# Reading a nanobody interface, replacement by replacement

The surface this nanobody covers is a patch of helices and adjoining loops, where hydrophobic side chains lie among polar and charged ones. It belongs to ABC-three component system middle component 6, from Bacillota, possibly as one domain of that protein. All structures and binding outcomes here are predicted, not measured.

Target: MIINIDREPKYSLYYIGGIILELLNKNHKISIENLYKNVKVMIDENLHIDFLYYSLDWLYILSLIKVNENKVMLC

Starting nanobody: QVQLVESGGGLVQAGGSLRLSCAASGFTVSPPLAAWYRQAPGKEREWVAAILRSGSYTKYADSVKGRFTISRDNAKNTVYLQMNSLKPEDTAVYYCYVFQDDDYWGQGTQVTVSA

A model of the two together, with the target as the first chain:
């Protein structure tokens, strides 16, 4: 995987994904709106929502999260 | 029910230090994200610092970087803000914030920095 060579590591899908997983840890079911709000606190208030969706897609492909009715949770 | 109780505010001269505490109760596990915000008179509330549950990532507003340190003690469910080299522009009500499924806010503690 070569995406960790980006020039600003805070926009890495791995870094964003790690924050998402830590926010979800221990039985949390979080709306996409609240997830985005809190990811921005830790990354950048100007983070485009596309980065959230990219990281969520990646985590979903890895079978680490599931999405139901606009809510995200750990598998 | 969930409660956040801030303490440690007060009056201090410029250049001084204060340590704020936020005791969190009603959570079965420590909240995954905790932060401090502040609101000066006549201004909108602004973010100051944030920390994840593991303590491995912290982030600070540029205006406080190098002077303030956020930390947490998960065993006590308490979040701290060490404020050093205080300036009059740091005068505000400081609010504890935690996120777990939803937003939770404290009632705030006043910090006043005199010239």
């Amino acid at each position: 995987m070569i995406i960790n060579i980006d020039r600003e590591p805070k926009y890495s899908l791995y870094y964003i994904g790690g924050i998402i997983l830590e926010l979800l840890n221990k039985n949390h079911k979080i709306s996409i709106e609240n997830l985005y709000k809190n990811v921005k606190v830790m990354i950048d208030e100007n983070l485009h929502i596309d980065f959230l969706y990219y990281s969520l897609d990646w985590l979903y492909i890895l079978s680490l999260i599931k999405v139901n009715e606009n809510k995200v949770m750990l598998c | 029910q969930v409660q956040l109780v801030e303490s440690g505010g007060g009056l201090v001269q410029a250049g001084g230090s204060l340590r704020l505490s936020c005791a969190a109760s009603g959570f079965t596990v420590s909240p995954p994200l905790a932060a401090w915000y502040r609101q000066a008179p006549g201004k909108e509330r602004e973010w100051v610092a944030a920390i994840l549950r593991s303590g491995s990532y912290t982030k600070y507003a540029d205006s406080v970087k190098g002077r303030f340190t956020i930390s947490r003690d998960n065993a006590k469910n308490t979040v701290y803000l060490q404020m050093n080299s205080l300036k009059p522009e740091d005068t505000a009500v400081y609010y504890c914030y935690v996120f777990q499924d939803d937003d939770y806010w404290g009632q705030g503690t006043q910090v006043t920095v005199s010239a």

Numbering runs sequentially along each chain, not by an antibody scheme. Each variant is built on the incumbent, the best design so far, and compared with it.

## L to F at position 52

Problem: Binder L52, in CDR2, rests against target I19, E22 and M42. What does an aromatic ring do here?

Solution: The score is about level, so the incumbent stays. F52 also reaches target L23, but binder L33 loses target V41 and binder Y57 loses target Y15. The gain and losses may cancel.

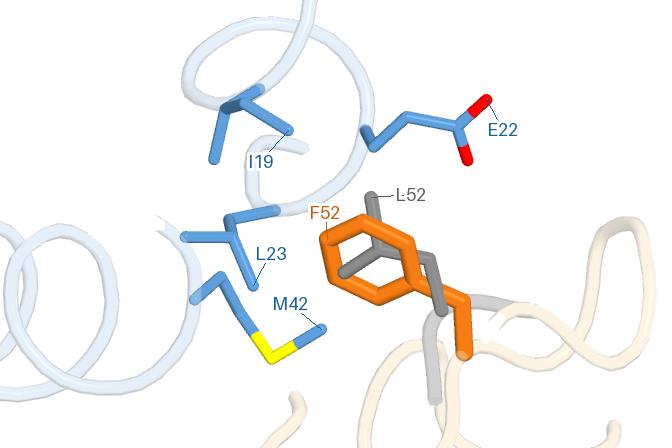
L to F at position 52 beside target I19, E22, L23 and M42, with the old side chain gray, the new one orange and target residues blue. Throughout, dashed lines are the polar contacts of just the one model drawn; the text goes by what most predictions agree on, which may be fewer bonds.

## P to T at position 32

Problem: Binder P32, in CDR1, lies against target L23. How does a small polar replacement fare?

Solution: Predicted binding is much the same, and P32 stays. T32 trades that packing for a hydrogen bond to the target's E22 backbone, while binder Q100 and D101 gain bonds to target K26 and N27.

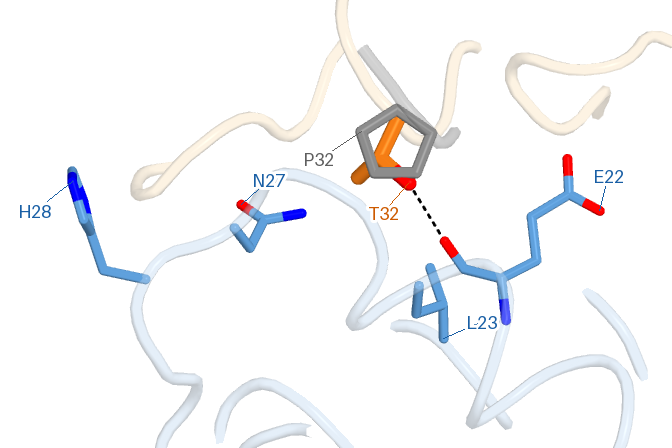
P to T at position 32, near target E22 and L23.

## A to W at position 50, S to Y at position 54

Problem: In CDR2, binder A50 grazes target V41 and M42, and binder S54 hydrogen-bonds to target E22. What happens when both become aromatic?

Solution: The variant is far inferior by the score and is discarded. No reliable pose emerges. Either ring might crowd the interface.

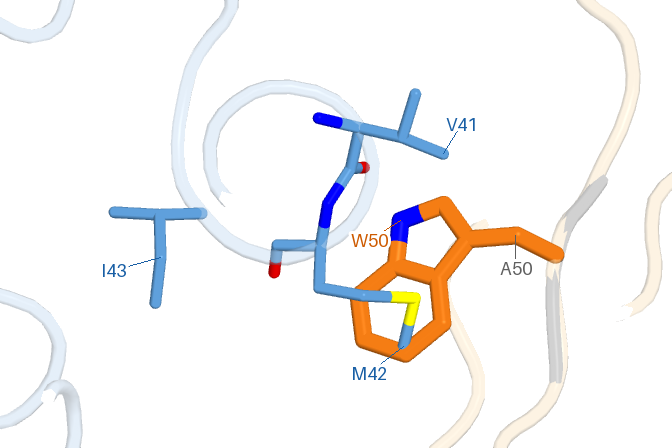
A to W at position 50, overlaid on the earlier pose near target V41, M42 and I43.

## L to Y at position 33, K to N at position 59

Problem: Binder L33 nestles among target L23, N38, V41 and M42. Binder K59 lies on target M42 and hydrogen-bonds to the I43 backbone. What do tyrosine and asparagine bring?

Solution: The pair is predicted to bind much worse and is dropped. The complex cannot be placed confidently. Tyrosine may be too bulky, or asparagine too short.

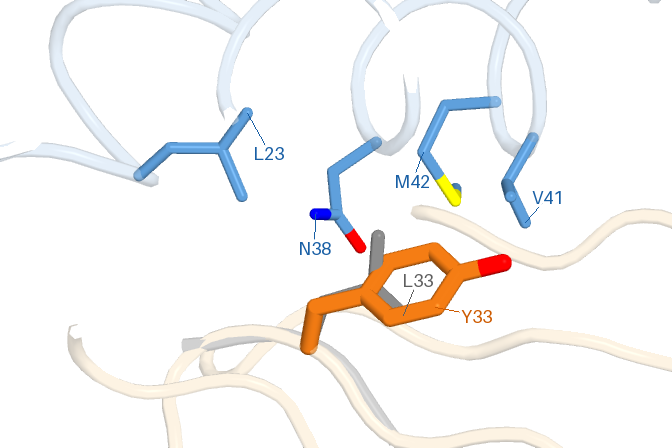
L to Y at position 33, overlaid on the earlier pose among target L23, N38, V41 and M42.

## S to R at position 54, K to Y at position 59, D to H at position 101

Problem: Binder S54 bonds to target E22, binder K59 holds target M42 and I43, and binder D101, in CDR3, touches target H28. How do three larger side chains fare?

Solution: By the score they are far inferior, so none is kept. Without a dependable pose, the cause remains open.

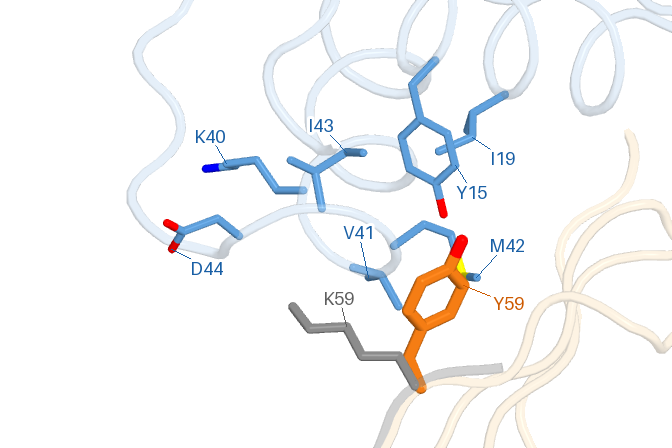
K to Y at position 59, overlaid on the earlier pose near target M42 and I43.

## L to N at position 52, Y to W at position 97, F to K at position 99

Problem: Binder L52 covers target I19, E22 and M42. In CDR3, binder Y97 hydrogen-bonds to target N38, and binder F99 packs against target I30, N34 and N38. What follows from replacing all three?

Solution: Predicted binding is much worse, and the incumbent holds. No trustworthy pose appears, perhaps because two hydrophobic contacts turn polar at once.

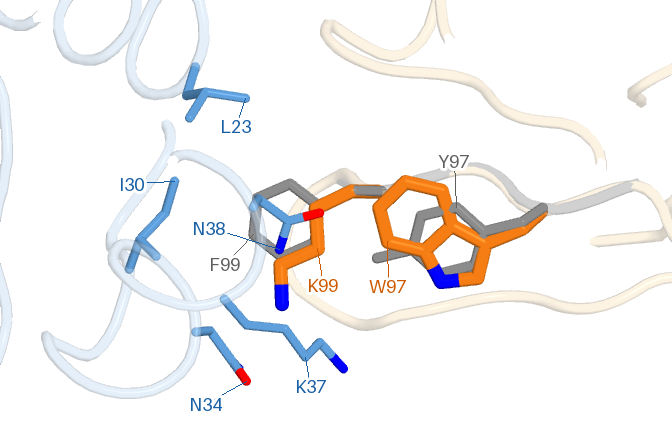
F to K at position 99 and Y to W at position 97, overlaid on the earlier pose near target I30, N34 and N38.

## K to H at position 59, D to N at position 103

Problem: Binder K59 bonds to the target's I43 backbone, and binder D103 forms a salt bridge with target K37. How much do these charges matter?

Solution: The score hardly moves, and neither replacement is kept. H59 hydrogen-bonds to the backbone of target V41, M42 and I43, while N103 bonds to target N34. Neutral partners can apparently stand in.

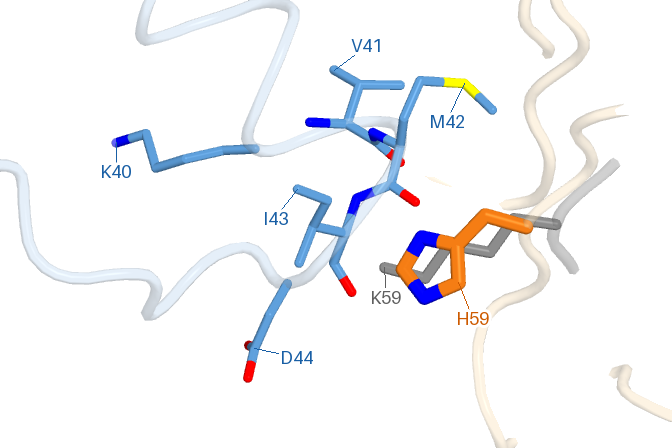
K to H at position 59, beside target V41, M42 and I43.

## Y to N at position 97

Problem: Binder Y97 hydrogen-bonds to target N38. What does a shorter polar side chain change?

Solution: The variant is predicted to bind about equally, so Y97 remains. N97 makes no lasting target contact, suggesting the bond contributes little.

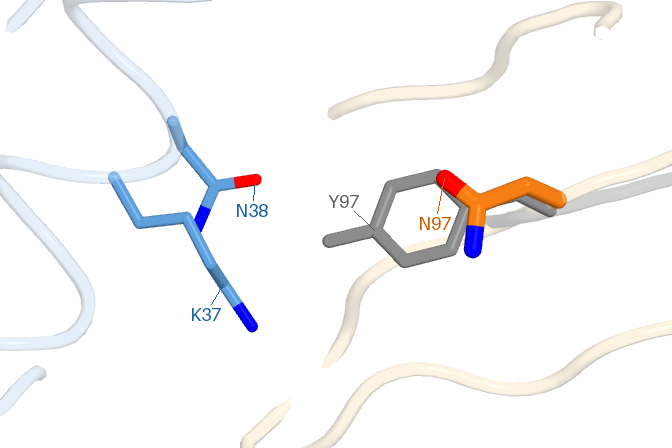
Y to N at position 97, near target K37 and N38.

## Y to S at position 57

Problem: Binder Y57, in CDR2, leans on target Y15. What happens without its ring?

Solution: The two designs roughly tie by the score, and the incumbent stays. S57 only brushes target M42, and binder L33 loses target L23. The ring seems dispensable in this design.

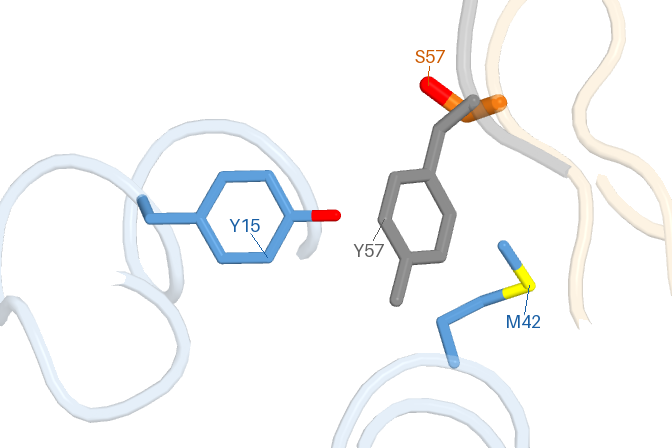
Y to S at position 57, near target Y15 and M42.

## L to N at position 52, F to P at position 99

Problem: Binder L52 meets target I19, E22 and M42, while binder F99 meets target I30, N34 and N38. How does this pairing fare, with Y97 intact?

Solution: It is far inferior by the score and is set aside. Again the pose is uncertain. Lost hydrophobic packing is a plausible cause, though proline may also distort CDR3.

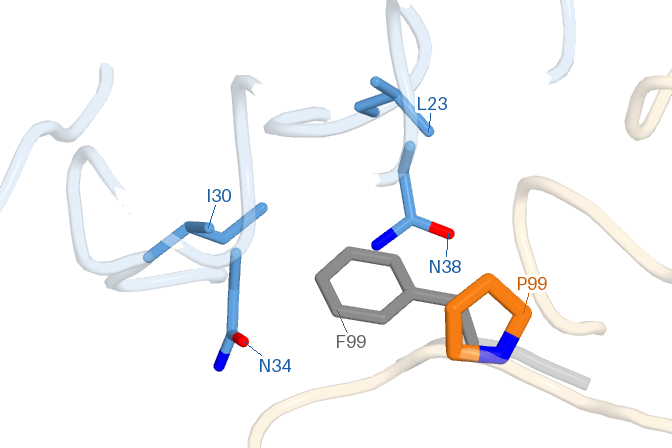
F to P at position 99, overlaid on the earlier pose near target L23, I30, N34 and N38.

## P to A at position 32, S to R at position 56, D to T at position 103

Problem: Binder P32 touches target L23, binder S56 has no stable contact, and binder D103 pairs with target K37. What do these replacements do together?

Solution: The variant is predicted to bind much better and becomes the incumbent. A32 keeps target L23, R56 grazes target E22, and T103 grazes target K37. Binder Q100 gains a bond to the target's K26 backbone. These modest contacts do not explain the gain, although a more positive charge might help near E22. No single replacement can be credited.

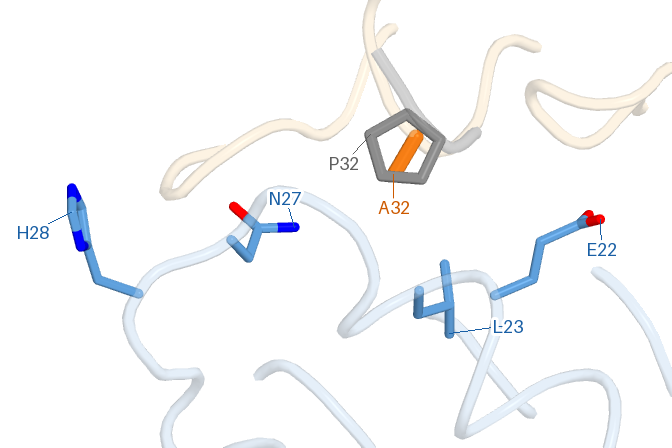
P to A at position 32, near target E22 and L23.

## L to I at position 33

Problem: Binder L33 sits among target L23, N38, V41 and M42. What does its isomer do there?

Solution: Isoleucine is inferior by the score, so leucine stays. I33 misses target V41, and binder K59 loses its bond to target I43, though binder A50 now packs against target M42. Branching nearer the backbone probably fits this spot less well.

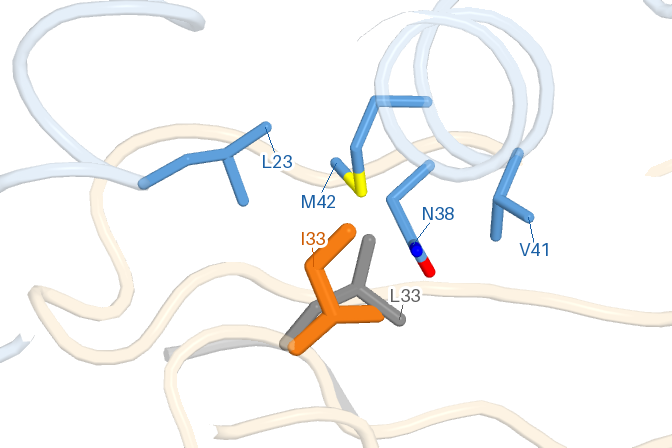
L to I at position 33, among target L23, N38, V41 and M42.

## D to G at position 101

Problem: Binder D101 now only skims target N27, H28, K29 and N34. What does removing its side chain do?

Solution: The variant is predicted to bind better and takes over as incumbent. The G101 backbone hydrogen-bonds to target N27, binder F99 reaches target L23, and binder R53 packs against target K26. Glycine may let CDR3 settle closer.

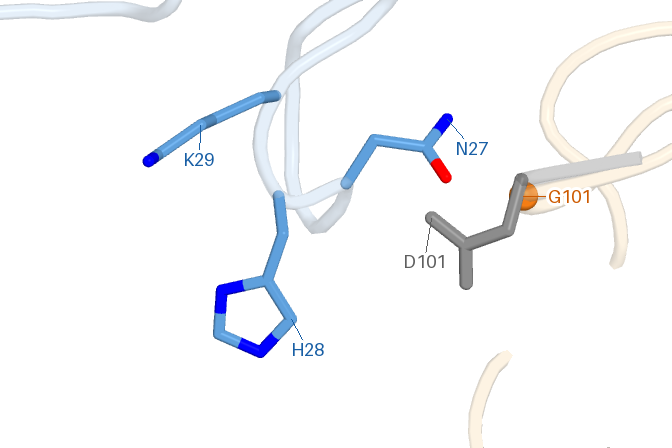
D to G at position 101, beside target N27, H28 and K29.

## L to D at position 33

Problem: Binder L33 contacts target L23, N38, V41 and M42. How does a similarly sized acid fare?

Solution: Predicted binding is far worse, and leucine is retained. No convincing pose forms, probably because burying a charge among mostly hydrophobic neighbors is costly.

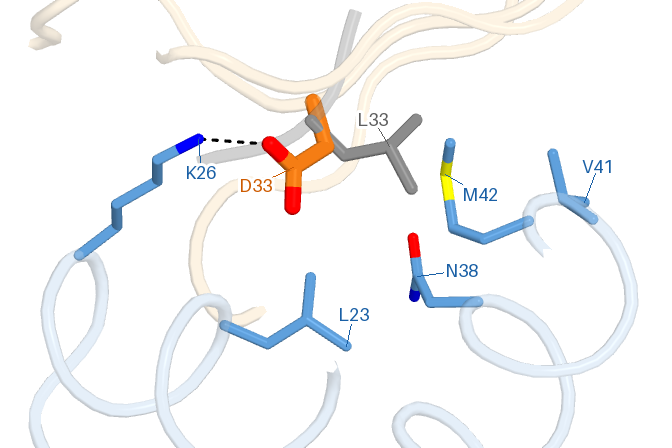
L to D at position 33, overlaid on the earlier pose among target L23, N38, V41 and M42.

## S to P at position 30, T to I at position 58

Problem: Binder S30, in CDR1, makes no consistent contact, and binder T58, in CDR2, just brushes target M42. What do these peripheral replacements change?

Solution: The pair is superior by the score and is carried forward. Contacts offer no explanation, since P30 still lacks a steady partner and I58 still only brushes target M42. An effect on loop shape is possible.

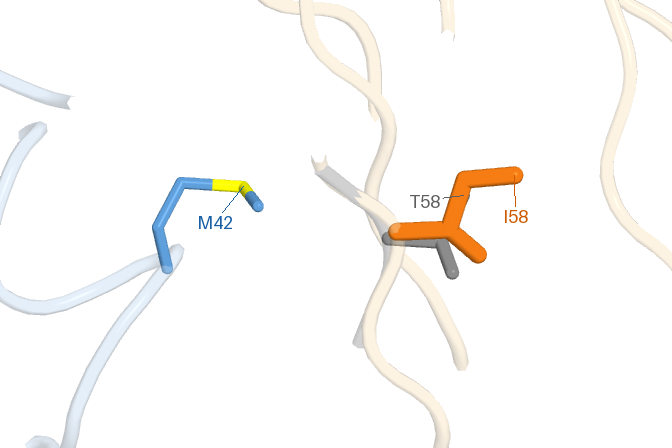
T to I at position 58, near target M42.

## R to L at position 53, Y to I at position 57

Problem: Binder R53 bonds to the target's N25 backbone and lies along K26. Binder Y57 now spans target Y15, G18, I19 and E22. How do aliphatic replacements compare?

Solution: They are predicted to bind much worse and are not kept. L53 retains target K26 but loses the hydrogen bond. I57 leaves its helical patch for target M42, which binder A50 also contacts. Either loss could matter, although Y57 was dispensable earlier, when it touched less.

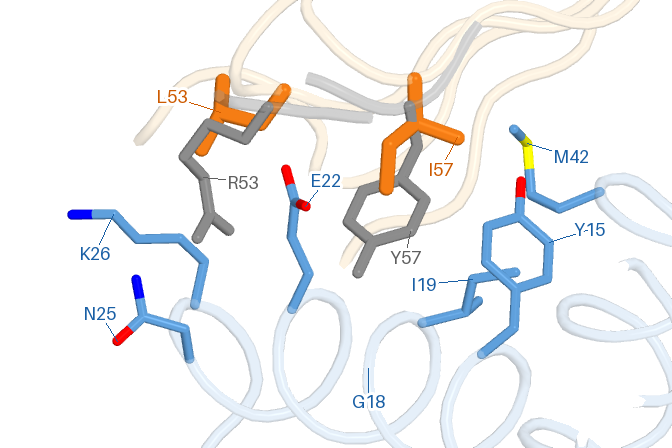
Y to I at position 57 and R to L at position 53, near target Y15, I19, N25, K26 and M42.

## A to R at position 32, L to F at position 33, R to S at position 53

Problem: Binder A32 touches target L23, binder L33 sits among target L23, N38, V41 and M42, and binder R53 holds target N25 and K26. What results from this combination?

Solution: The variant is far inferior by the score, and the incumbent stands. Its pose is unreliable. Crowding near target L23 or loss of the R53 bond could be responsible.

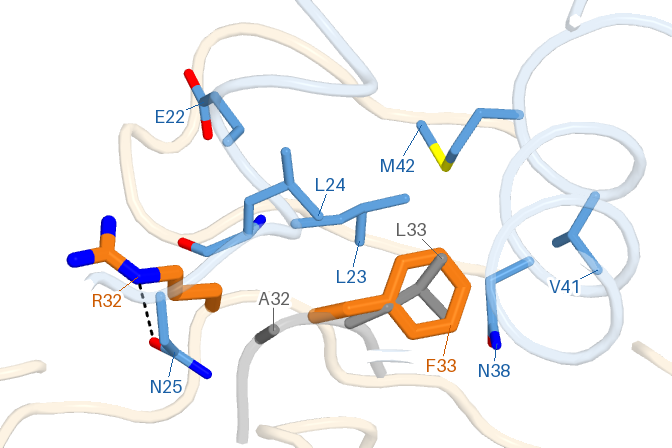
L to F at position 33 and A to R at position 32, overlaid on the earlier pose near target L23, N38, V41 and M42.

## The best design

The last incumbent carries P30, A32, R56, I58, G101 and T103. It is predicted to bind much better than the starting nanobody, with a confidently modelled interface.

Final nanobody: QVQLVESGGGLVQAGGSLRLSCAASGFTVPPALAAWYRQAPGKEREWVAAILRSGRYIKYADSVKGRFTISRDNAKNTVYLQMNSLKPEDTAVYYCYVFQGDTYWGQGTQVTVSA

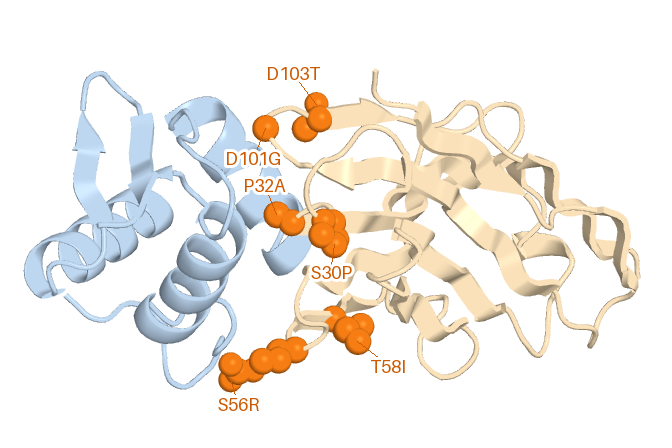
The final complex, with the target pale blue, the binder pale orange and side chains that differ from the start as orange spheres.

## What this target wants

The predictions favor a hydrophobic center. The clearest preference is leucine at binder position 33, against target L23, N38, V41 and M42. On less direct evidence, they favor leucine or phenylalanine at binder position 52, over target I19 and M42, and phenylalanine at 99, over target L23 and I30.

Around this center, the favored design places hydrogen-bonding groups: binder R53 to target N25, S54 to target E22, K59 to target I43, and Q100 to target K26 and N27. Binder Y57 covers the helix near target Y15. Glycine is preferred to aspartate at binder position 101, and a small residue suits 32. Neither the Y97 hydrogen bond nor the salt bridge to target K37 appears essential.

The predictions argue against isoleucine or aspartate at binder position 33. They also discourage aromatic rings there, bulk at 50 and 54, polar or proline replacements across 52 and 99, and loss of R53, though these were tested only in combinations.